# Helix Contacts on the Proline-Rich Face of an HPr-Family Protein

## The site and the starting interface

The most distinctive residue of this site is a proline near the start of a target helix, with an arginine-bearing loop on one side and a largely greasy surface on the other. It belongs to an HPr-family phosphocarrier protein from *Brevibacillus*; proteins of this family carry phosphate in bacterial sugar uptake.

Target sequence: MKKEISITMTRRLLPAQITQLVRDANRFDSYILIEANNRQINVKNPLSAMSFFPSIKGLTIVVRATGSDADQALGCLCPYFREEQQDGV

Starting design, a 90-residue minibinder: MSREERREKYREKLKELGLDAEDFAKKYGKKAEEYIDMAADVLGEMVEEGESFEEAAFMVLELVYEAFKLEGFYDERIDILEEAIRRRRQ

Computed backbone of the complex, before any changes:
């Protein structure tokens, strides 16, 4: 199963949020990729995530999950990127 | 400046702040050096793109702290730096 979502980040993730995101992503069997600025990283890799997220400054990212638990993986990870999901558009 | 030249420049800056990559690699292994190298890359990116050195340094020191915690590398030098940063930001 392949799932993909585009999210516009409203602010930079803090280092503690990045490490928690990595921990949460590793709970899922799905292969999870995040893409922005022509860079693509496996979010389960701490080095990749820590080098990637500090340089993202309010850009739109694409989150792709492939696997049997892809829906759950995206549902768990999306809050990290939106902080506050109030947008009904 | 090449990516490797920039990394070397900012590895030296991190060493001046107390994060000697070779020293931490001696104690915790190559993975500790990899995280400090990543921190040097991020620091260089932020500063060369116009962020203040002080703010970029605070960010990457916190990154190293979180990375070491994730890996289980518990080092008082890192804890002291993180505590000093938290006190400044309050």
């Amino acid at each position: 199963m392949k799932k993909e979502i585009s999210i516009t980040m409203t602010r930079r993730l803090l280092p503690a949020q990045i490490t928690q995101l990595v921990r949460d992503a590793n709970r899922f069997d799905s292969y999870i990729l995040i893409e922005a600025n022509n860079r693509q990283i496996n979010v389960k890799n701490p080095l990749s995530a820590m080098s990637f997220f500090p340089s993202i400054k309010g850009l739109t990212i694409v989150v792709r999950a492939t696997g049997s638990d892809a829906d759950q993986a995206l549902g768990c990870l999306c809050p990290y990127f939106r902080e506050e999901q109030q947008d009904g558009v | 400046m090449s990516r490797e030249e920039r990394r070397e420049k900012y590895r030296e800056k991190l060493k001046e702040l107390g994060l000697d990559a070779e020293d931490f690699a001696k104690k915790y292994g190559k993975k500790a050096e990899e995280y400090i190298d990543m921190a040097a890359d991020v620091l260089g990116e932020m500063v060369e793109e116009g962020e203040s050195f002080e703010e970029a340094a605070f960010m990457v020191l916190e990154l190293v702290y979180e990375a070491f915690k994730l890996e289980g590398f518990y080092d008082e030098r890192i804890d002291i730096l993180e505590e000093a940063i938290r006190r400044r930001r309050q």

The proline is P15 of the target. Around it lie the target's R12, L13 and L14 in the loop, A16, I18, T19, V22 and R23 along one helical stretch, and P46, L47, M50, S51, P54 and S55 along another. The binder covers this surface mainly with its helices 3 and 4, and a loop residue, E51, forms a salt bridge with R12. All structures and outcomes here are computed; no design has been made or tested, so every statement about binding is a prediction.

## The two charged edges: R12 and R23

The first design carries E51Q/L70K. In the starting design, E51 pairs with the target's R12, while L70, on helix 4, touches R23 and P46. This design ranks far lower than the starting design, which stays the running best. The model gives no trustworthy placement, so the new contacts cannot be read. Glutamine lacks the charge that pairs with R12, and lysine brings a positive charge towards R23; either could plausibly contribute, and the pair does not separate them.

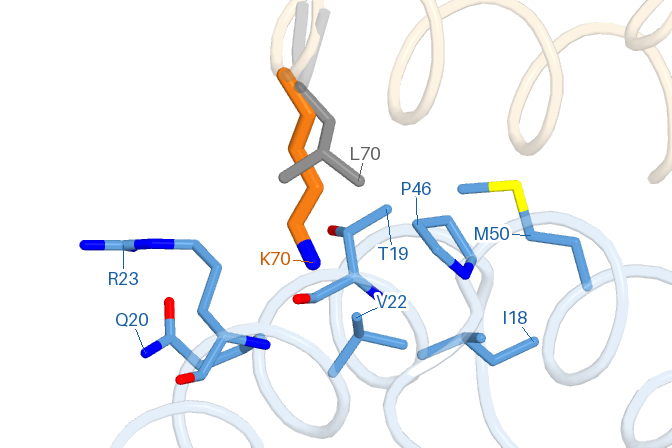
L70K on helix 4, laid onto the earlier design's pose, near the target's R23 and P46; the old side chain is gray, the new one orange and the target's residues blue. The close-ups each come from a single predicted structure, whose polar contacts are dashed; the discussion ignores those that don't recur across predictions.

## Helix 3 over L47, M50 and S51

The next design combines M38E/A67I. M38 sits on helix 3 against the target's L47, M50 and S51; A67, on helix 4, touches M50. Predicted binding is essentially unchanged, and the starting design is kept. E38 holds all three contacts and adds a hydrogen bond to S51, while I67 reaches T19 as well as M50. Elsewhere, M59 trades R12 for P54, and E66 loses its hydrogen bond to T19. Glutamate's polarity probably suits S51 better than it suits the greasy neighbors.

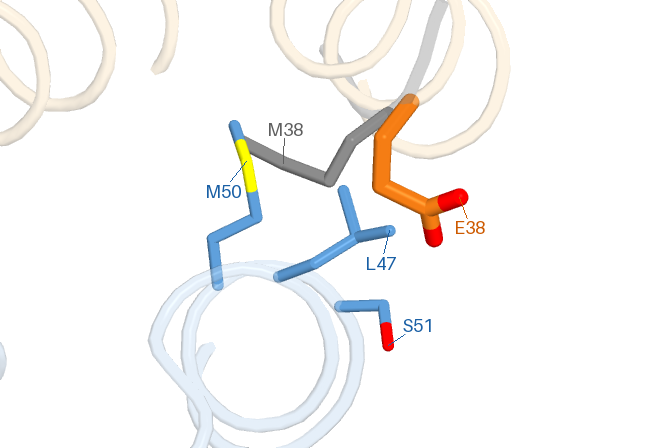
M38E beside the target's L47, M50 and S51.

M38E is then tried alone, again on the starting design, where M38 covers L47, M50 and S51. The result is a large predicted loss, with no reliable pose to examine, and the starting design remains the running best. Exchanging a greasy side chain for a charged one beside L47 and M50 is a likely cause. The preceding design differs only by I67, so the comparison suggests that isoleucine at 67 offsets the cost of E38.

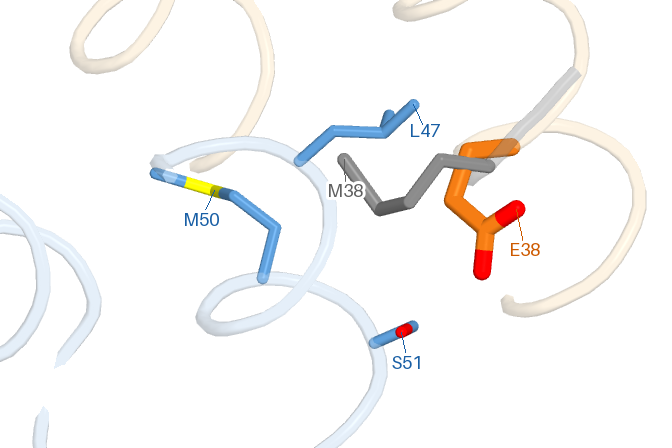
M38E as a single substitution, with the target's L47, M50 and S51.

M38E/M59Y comes next. M38 has the contacts already described; M59, on helix 4, lies against the target's R12 and P15. This design comes out ahead in the prediction and becomes the new running best, carrying E38 and Y59 forward. E38 now touches only L47, and A67 loses M50. Y59 keeps R12 and P15, adds P54, and hydrogen-bonds to the backbone of L13. Because M38E alone falls far behind, the gain appears to come from tyrosine, which is both aromatic and able to hydrogen-bond.

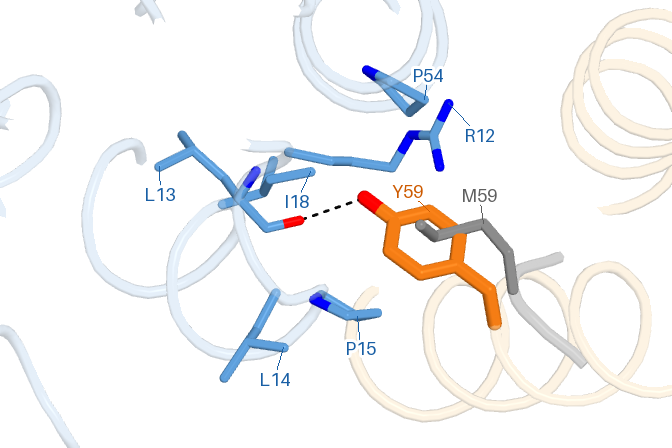
M59Y among the target's R12, L13, P15 and P54.

## Helix 4 along P15, A16 and T19

On this new background, the next design makes E34A/E66Q. E34, on helix 3, touches L47; E66, on helix 4, lies along P15, A16 and T19 and hydrogen-bonds to T19. The two designs score about level, so the running best does not change. A34 still meets L47, Q66 keeps every contact including the hydrogen bond, and E38 gains M50. Glutamine is close to glutamate in size and also polar, which may explain why the loss of charge matters little.

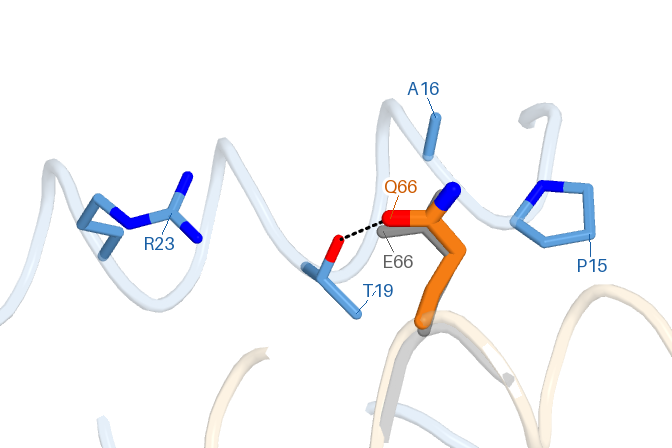
E66Q beside the target's P15, A16 and T19.

L63V/E66L follows. L63 fits against the target's P15 and M50, and E66 has the contacts just given. The design is far inferior by the score, and the running best stands. Its pose is too uncertain to show what either new side chain touches. Valine is smaller than leucine, and leucine at 66 replaces a polar, charged group with a greasy one; both changes are plausible causes, and neither is isolated.

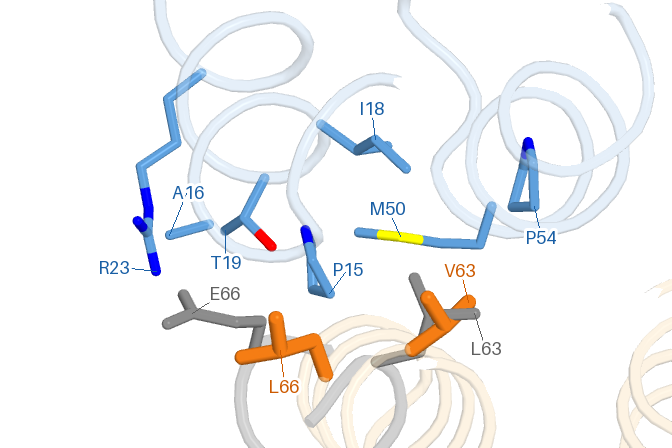
L63V and E66L near the target's P15, A16, T19 and M50.

The next pair is F58Y/E66R. F58 lies on helix 4 without a steady target contact, while E66 touches P15, A16 and T19 and hydrogen-bonds to T19. Predicted binding is reduced, and the substitutions are not kept. Y58 remains without a steady contact. R66 holds its three neighbors but loses the hydrogen bond, and the binder's E49 forms a salt bridge with R12. A positive charge may suit this site poorly, since the target already presents R12 and R23, though F58Y is not ruled out.

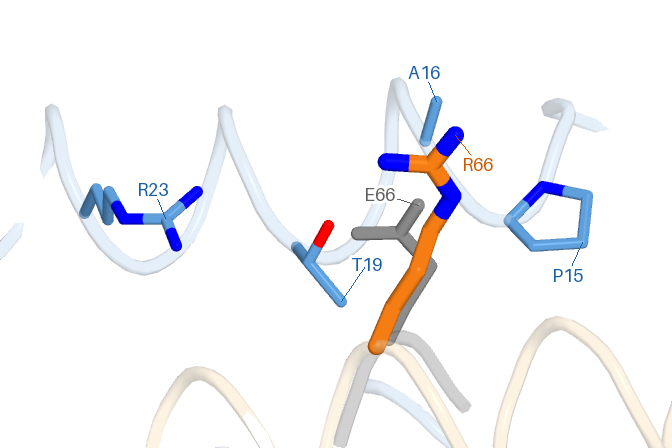
E66R beside the target's P15, A16, T19 and R23.

## The P46, L47 and M50 surface

Y35E is a single substitution on helix 3, where Y35 spans the target's P46, L47 and M50. The design ranks far lower, and tyrosine is retained. E35 makes only a slight contact with L47. E34 and E38 both lose L47, and E66 loses its hydrogen bond to T19; new contacts form elsewhere, from M46 and E49 to R12 and from Y59 to L13. The likely reason is that a small, charged side chain cannot replace a large aromatic one on this greasy surface.

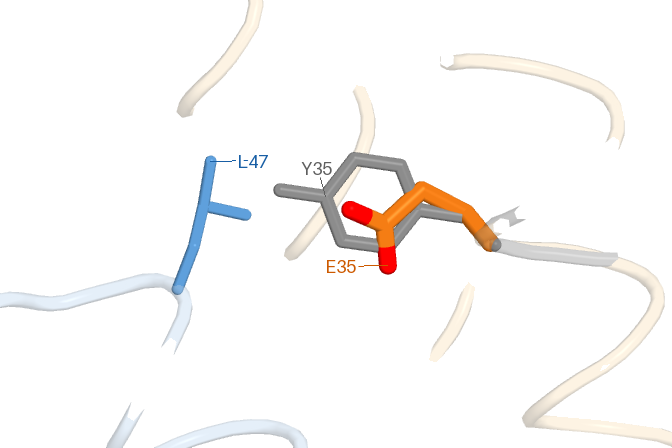
Y35E near the target's L47, with the old binder laid onto the new pose.

Next come E62A/A67P, both on helix 4. E62 touches P15, and A67 makes only slight contact with T19 and M50. There is a large predicted loss, and the running best is unchanged. No dependable pose emerges, so the contacts cannot explain it. Proline tends to disrupt a helix, which makes A67P a reasonable suspect, but the loss of E62 is not excluded.

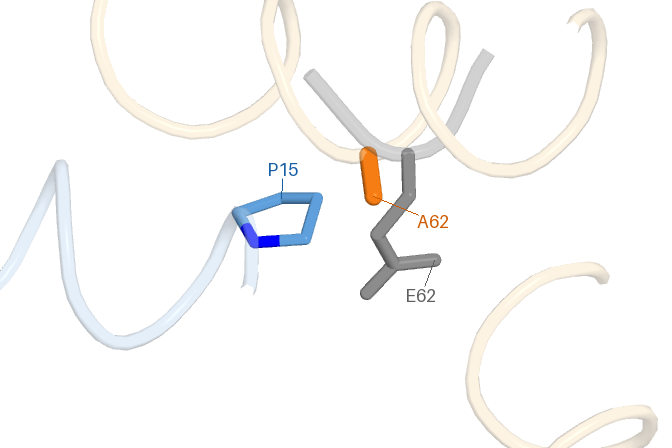
E62A beside the target's P15.

E45P/E66R puts one substitution on each helix. E45, on helix 3, grazes S55; E66 has its usual contacts with P15, A16 and T19, including the hydrogen bond to T19. The pair comes out behind in the prediction and is set aside. P45 has no steady contact, R66 keeps its neighbors without the hydrogen bond, and E38 gains one to S51. As with the earlier R66 design, an added positive charge may be unfavorable, although a proline within helix 3 could also be costly.

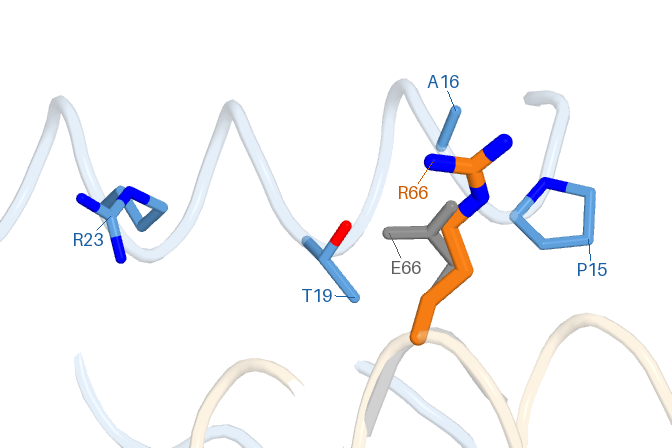
E66R, from the pair with E45P, near the target's P15, A16, T19 and R23.

E34R reverses a charge on helix 3, where E34 touches L47. By the score it is neither superior nor inferior to any clear degree, and the running best keeps E34. R34 still touches L47, while E38 loses that contact. Position 34 seems tolerant, perhaps because contact with L47 does not depend on the sign of the charge.

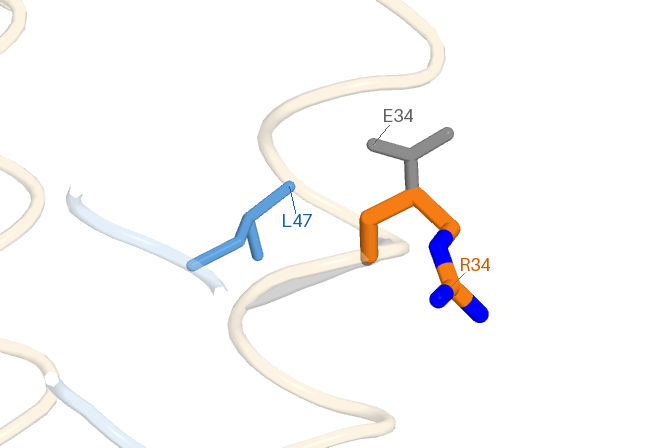
E34R beside the target's L47.

V64L/E66L enlarges one helix 4 side chain and removes the charge from another. V64 only grazes M50; E66 touches P15, A16 and T19, with a hydrogen bond to T19. The design is far behind in the prediction, so neither substitution is carried forward. Yet L64 meets M50 more fully, L66 keeps all three neighbors, and L63 gains I18; only the hydrogen bond disappears. These contacts do not account for so large a loss. A greasy side chain at 66 is one possible culprit, but the pair leaves this open.

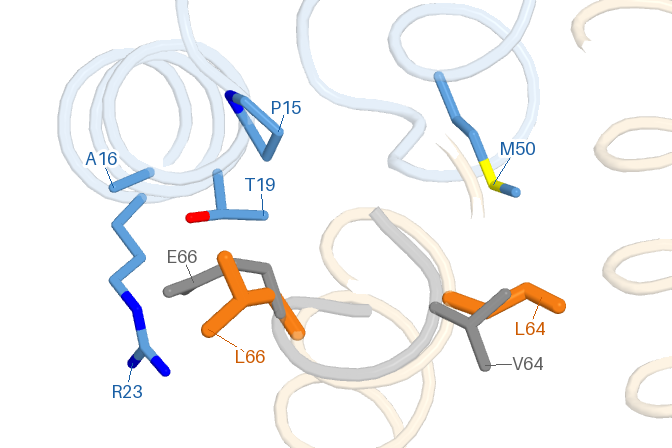
V64L and E66L near the target's P15, A16, T19 and M50.

A67I now appears alone on the background with E38 and Y59. A67 makes slight contact with T19 and M50. This brings a predicted gain, and the design becomes the running best, now with E38, Y59 and I67. I67 touches T19, P46 and M50; E38 gains M50 and S51, while E34 loses L47. The larger, greasy side chain probably covers this surface better than alanine does.

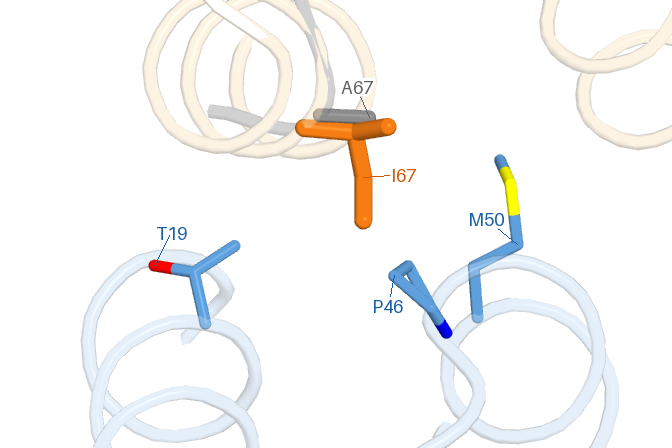
A67I among the target's T19, P46 and M50.

## Between the L13 loop and S55

Y59W/I67L changes two helix 4 residues. Y59 touches R12, P15 and P54 and hydrogen-bonds to the backbone of L13; I67 touches T19, P46 and M50. The design ranks far lower, leaving the running best in place. W59 keeps its three neighbors and adds I18, but loses the hydrogen bond. L67 loses P46, and L63 gains I18. Tryptophan's greater bulk may fit less well here, but L67 could share the cost.

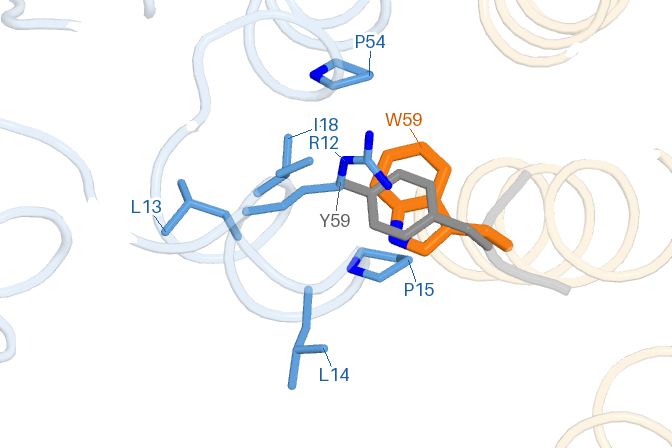
Y59W near the target's R12, L13, P15, I18 and P54.

E38A/E45K follows on helix 3. E38 touches L47, M50 and S51, and E45 grazes S55. Predicted binding is about the same, and the running best is retained. A38 touches only M50, whereas K45 makes a fuller contact with S55. The charge of E38 therefore seems dispensable on this background, unless K45 compensates for its loss.

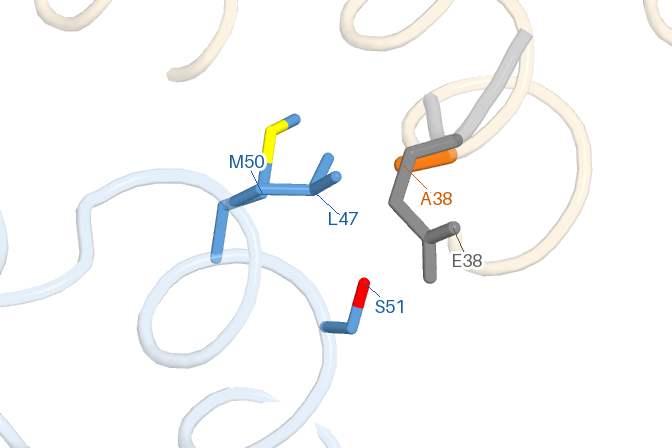
E38A beside the target's L47, M50 and S51.

I67H/E71M returns to helix 4. I67 covers T19, P46 and M50, and E71 grazes P46. The score barely moves, and I67 and E71 stay. H67 keeps all three contacts and hydrogen-bonds to the backbone of P46, which M71 also touches; E38 hydrogen-bonds to S51, and V42 reaches S51. The extra contacts bring no clear predicted gain, and they do not show why.

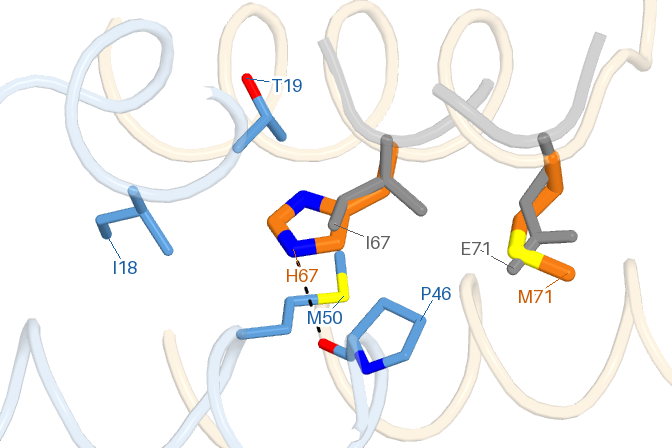
I67H and E71M near the target's T19, P46 and M50.

Y59M/L63F is next. Y59 touches R12, P15 and P54 and hydrogen-bonds to the backbone of L13; L63 touches P15 and M50. The predicted loss is large, no pose can be trusted, and the running best is kept. Apart from F63, this is the earlier M38E/A67I design, which holds a pose and scores level with the starting design. The comparison points to phenylalanine's extra bulk as a likely problem.

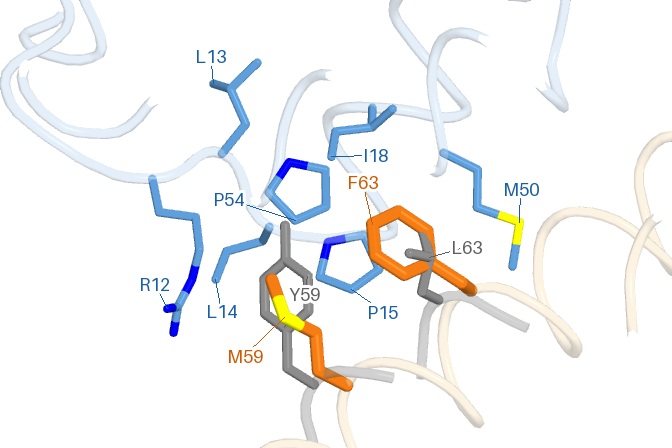
Y59M and L63F near the target's R12, L13, P15, M50 and P54.

E66Q is now made alone. E66 lies along P15, A16 and T19 and hydrogen-bonds to T19. Predicted binding is unchanged, and the running best keeps glutamate. Q66 holds all three neighbors but not the hydrogen bond. Neither that bond nor the negative charge seems essential, probably because glutamine remains similar in size and polar.

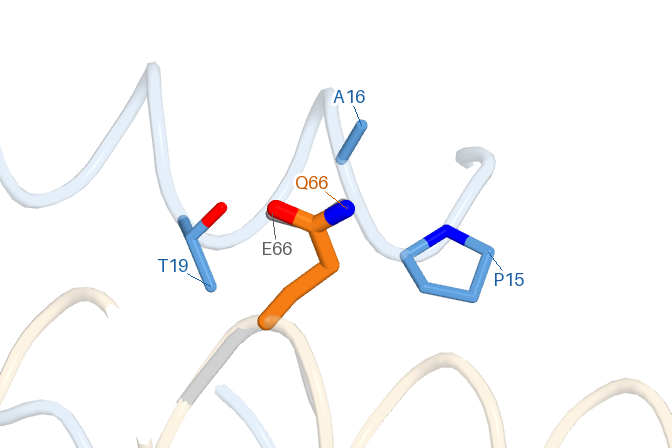
E66Q as a single substitution beside the target's P15, A16 and T19.

## The best design

The overall best design is the starting design with M38E/M59Y/A67I, and it ranks far higher than its starting point.

Best design: MSREERREKYREKLKELGLDAEDFAKKYGKKAEEYIDEAADVLGEMVEEGESFEEAAFYVLELVYEIFKLEGFYDERIDILEEAIRRRRQ

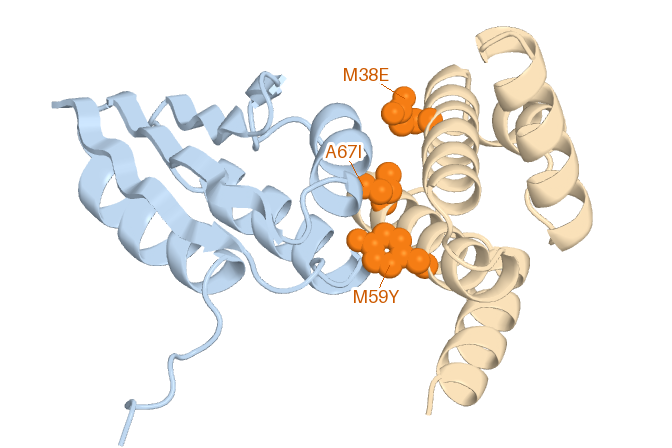
The whole complex, with the target in pale blue, the binder in pale orange and the side chains that differ from the start as orange spheres.

## What this target wants from a binder

The predictions favor a large aromatic side chain at binder position 35, over the target's P46, L47 and M50; glutamate there is costly. At 59 they favor tyrosine, which meets R12, P15 and P54 and hydrogen-bonds to the backbone of L13. Methionine is workable but weaker in the prediction, and tryptophan is doubtful, having been tried only alongside I67L.

Position 67 calls for a side chain that covers T19, P46 and M50. Isoleucine is predicted to be better than alanine, and histidine appears acceptable when paired with E71M. Leucine and proline appear only in pairs that fall far behind. At 63, leucine against P15 and M50 is the safe choice: valine and phenylalanine both accompany large losses, with the stronger evidence against phenylalanine.

Position 66 favors a polar side chain, glutamate or glutamine, beside P15, A16 and T19. Arginine and leucine are best avoided, though each was tested only in pairs. Position 38 depends on its surroundings: glutamate fails alone on the starting design but is tolerated with I67 or Y59. Position 34 is permissive.

At the edges, it is prudent to keep E51 opposite R12 and L70 beside R23 and P46, although their separate contributions remain unknown. Above all, a longer list of contacts does not guarantee a better predicted binder; the size and polarity of each side chain must also suit its place.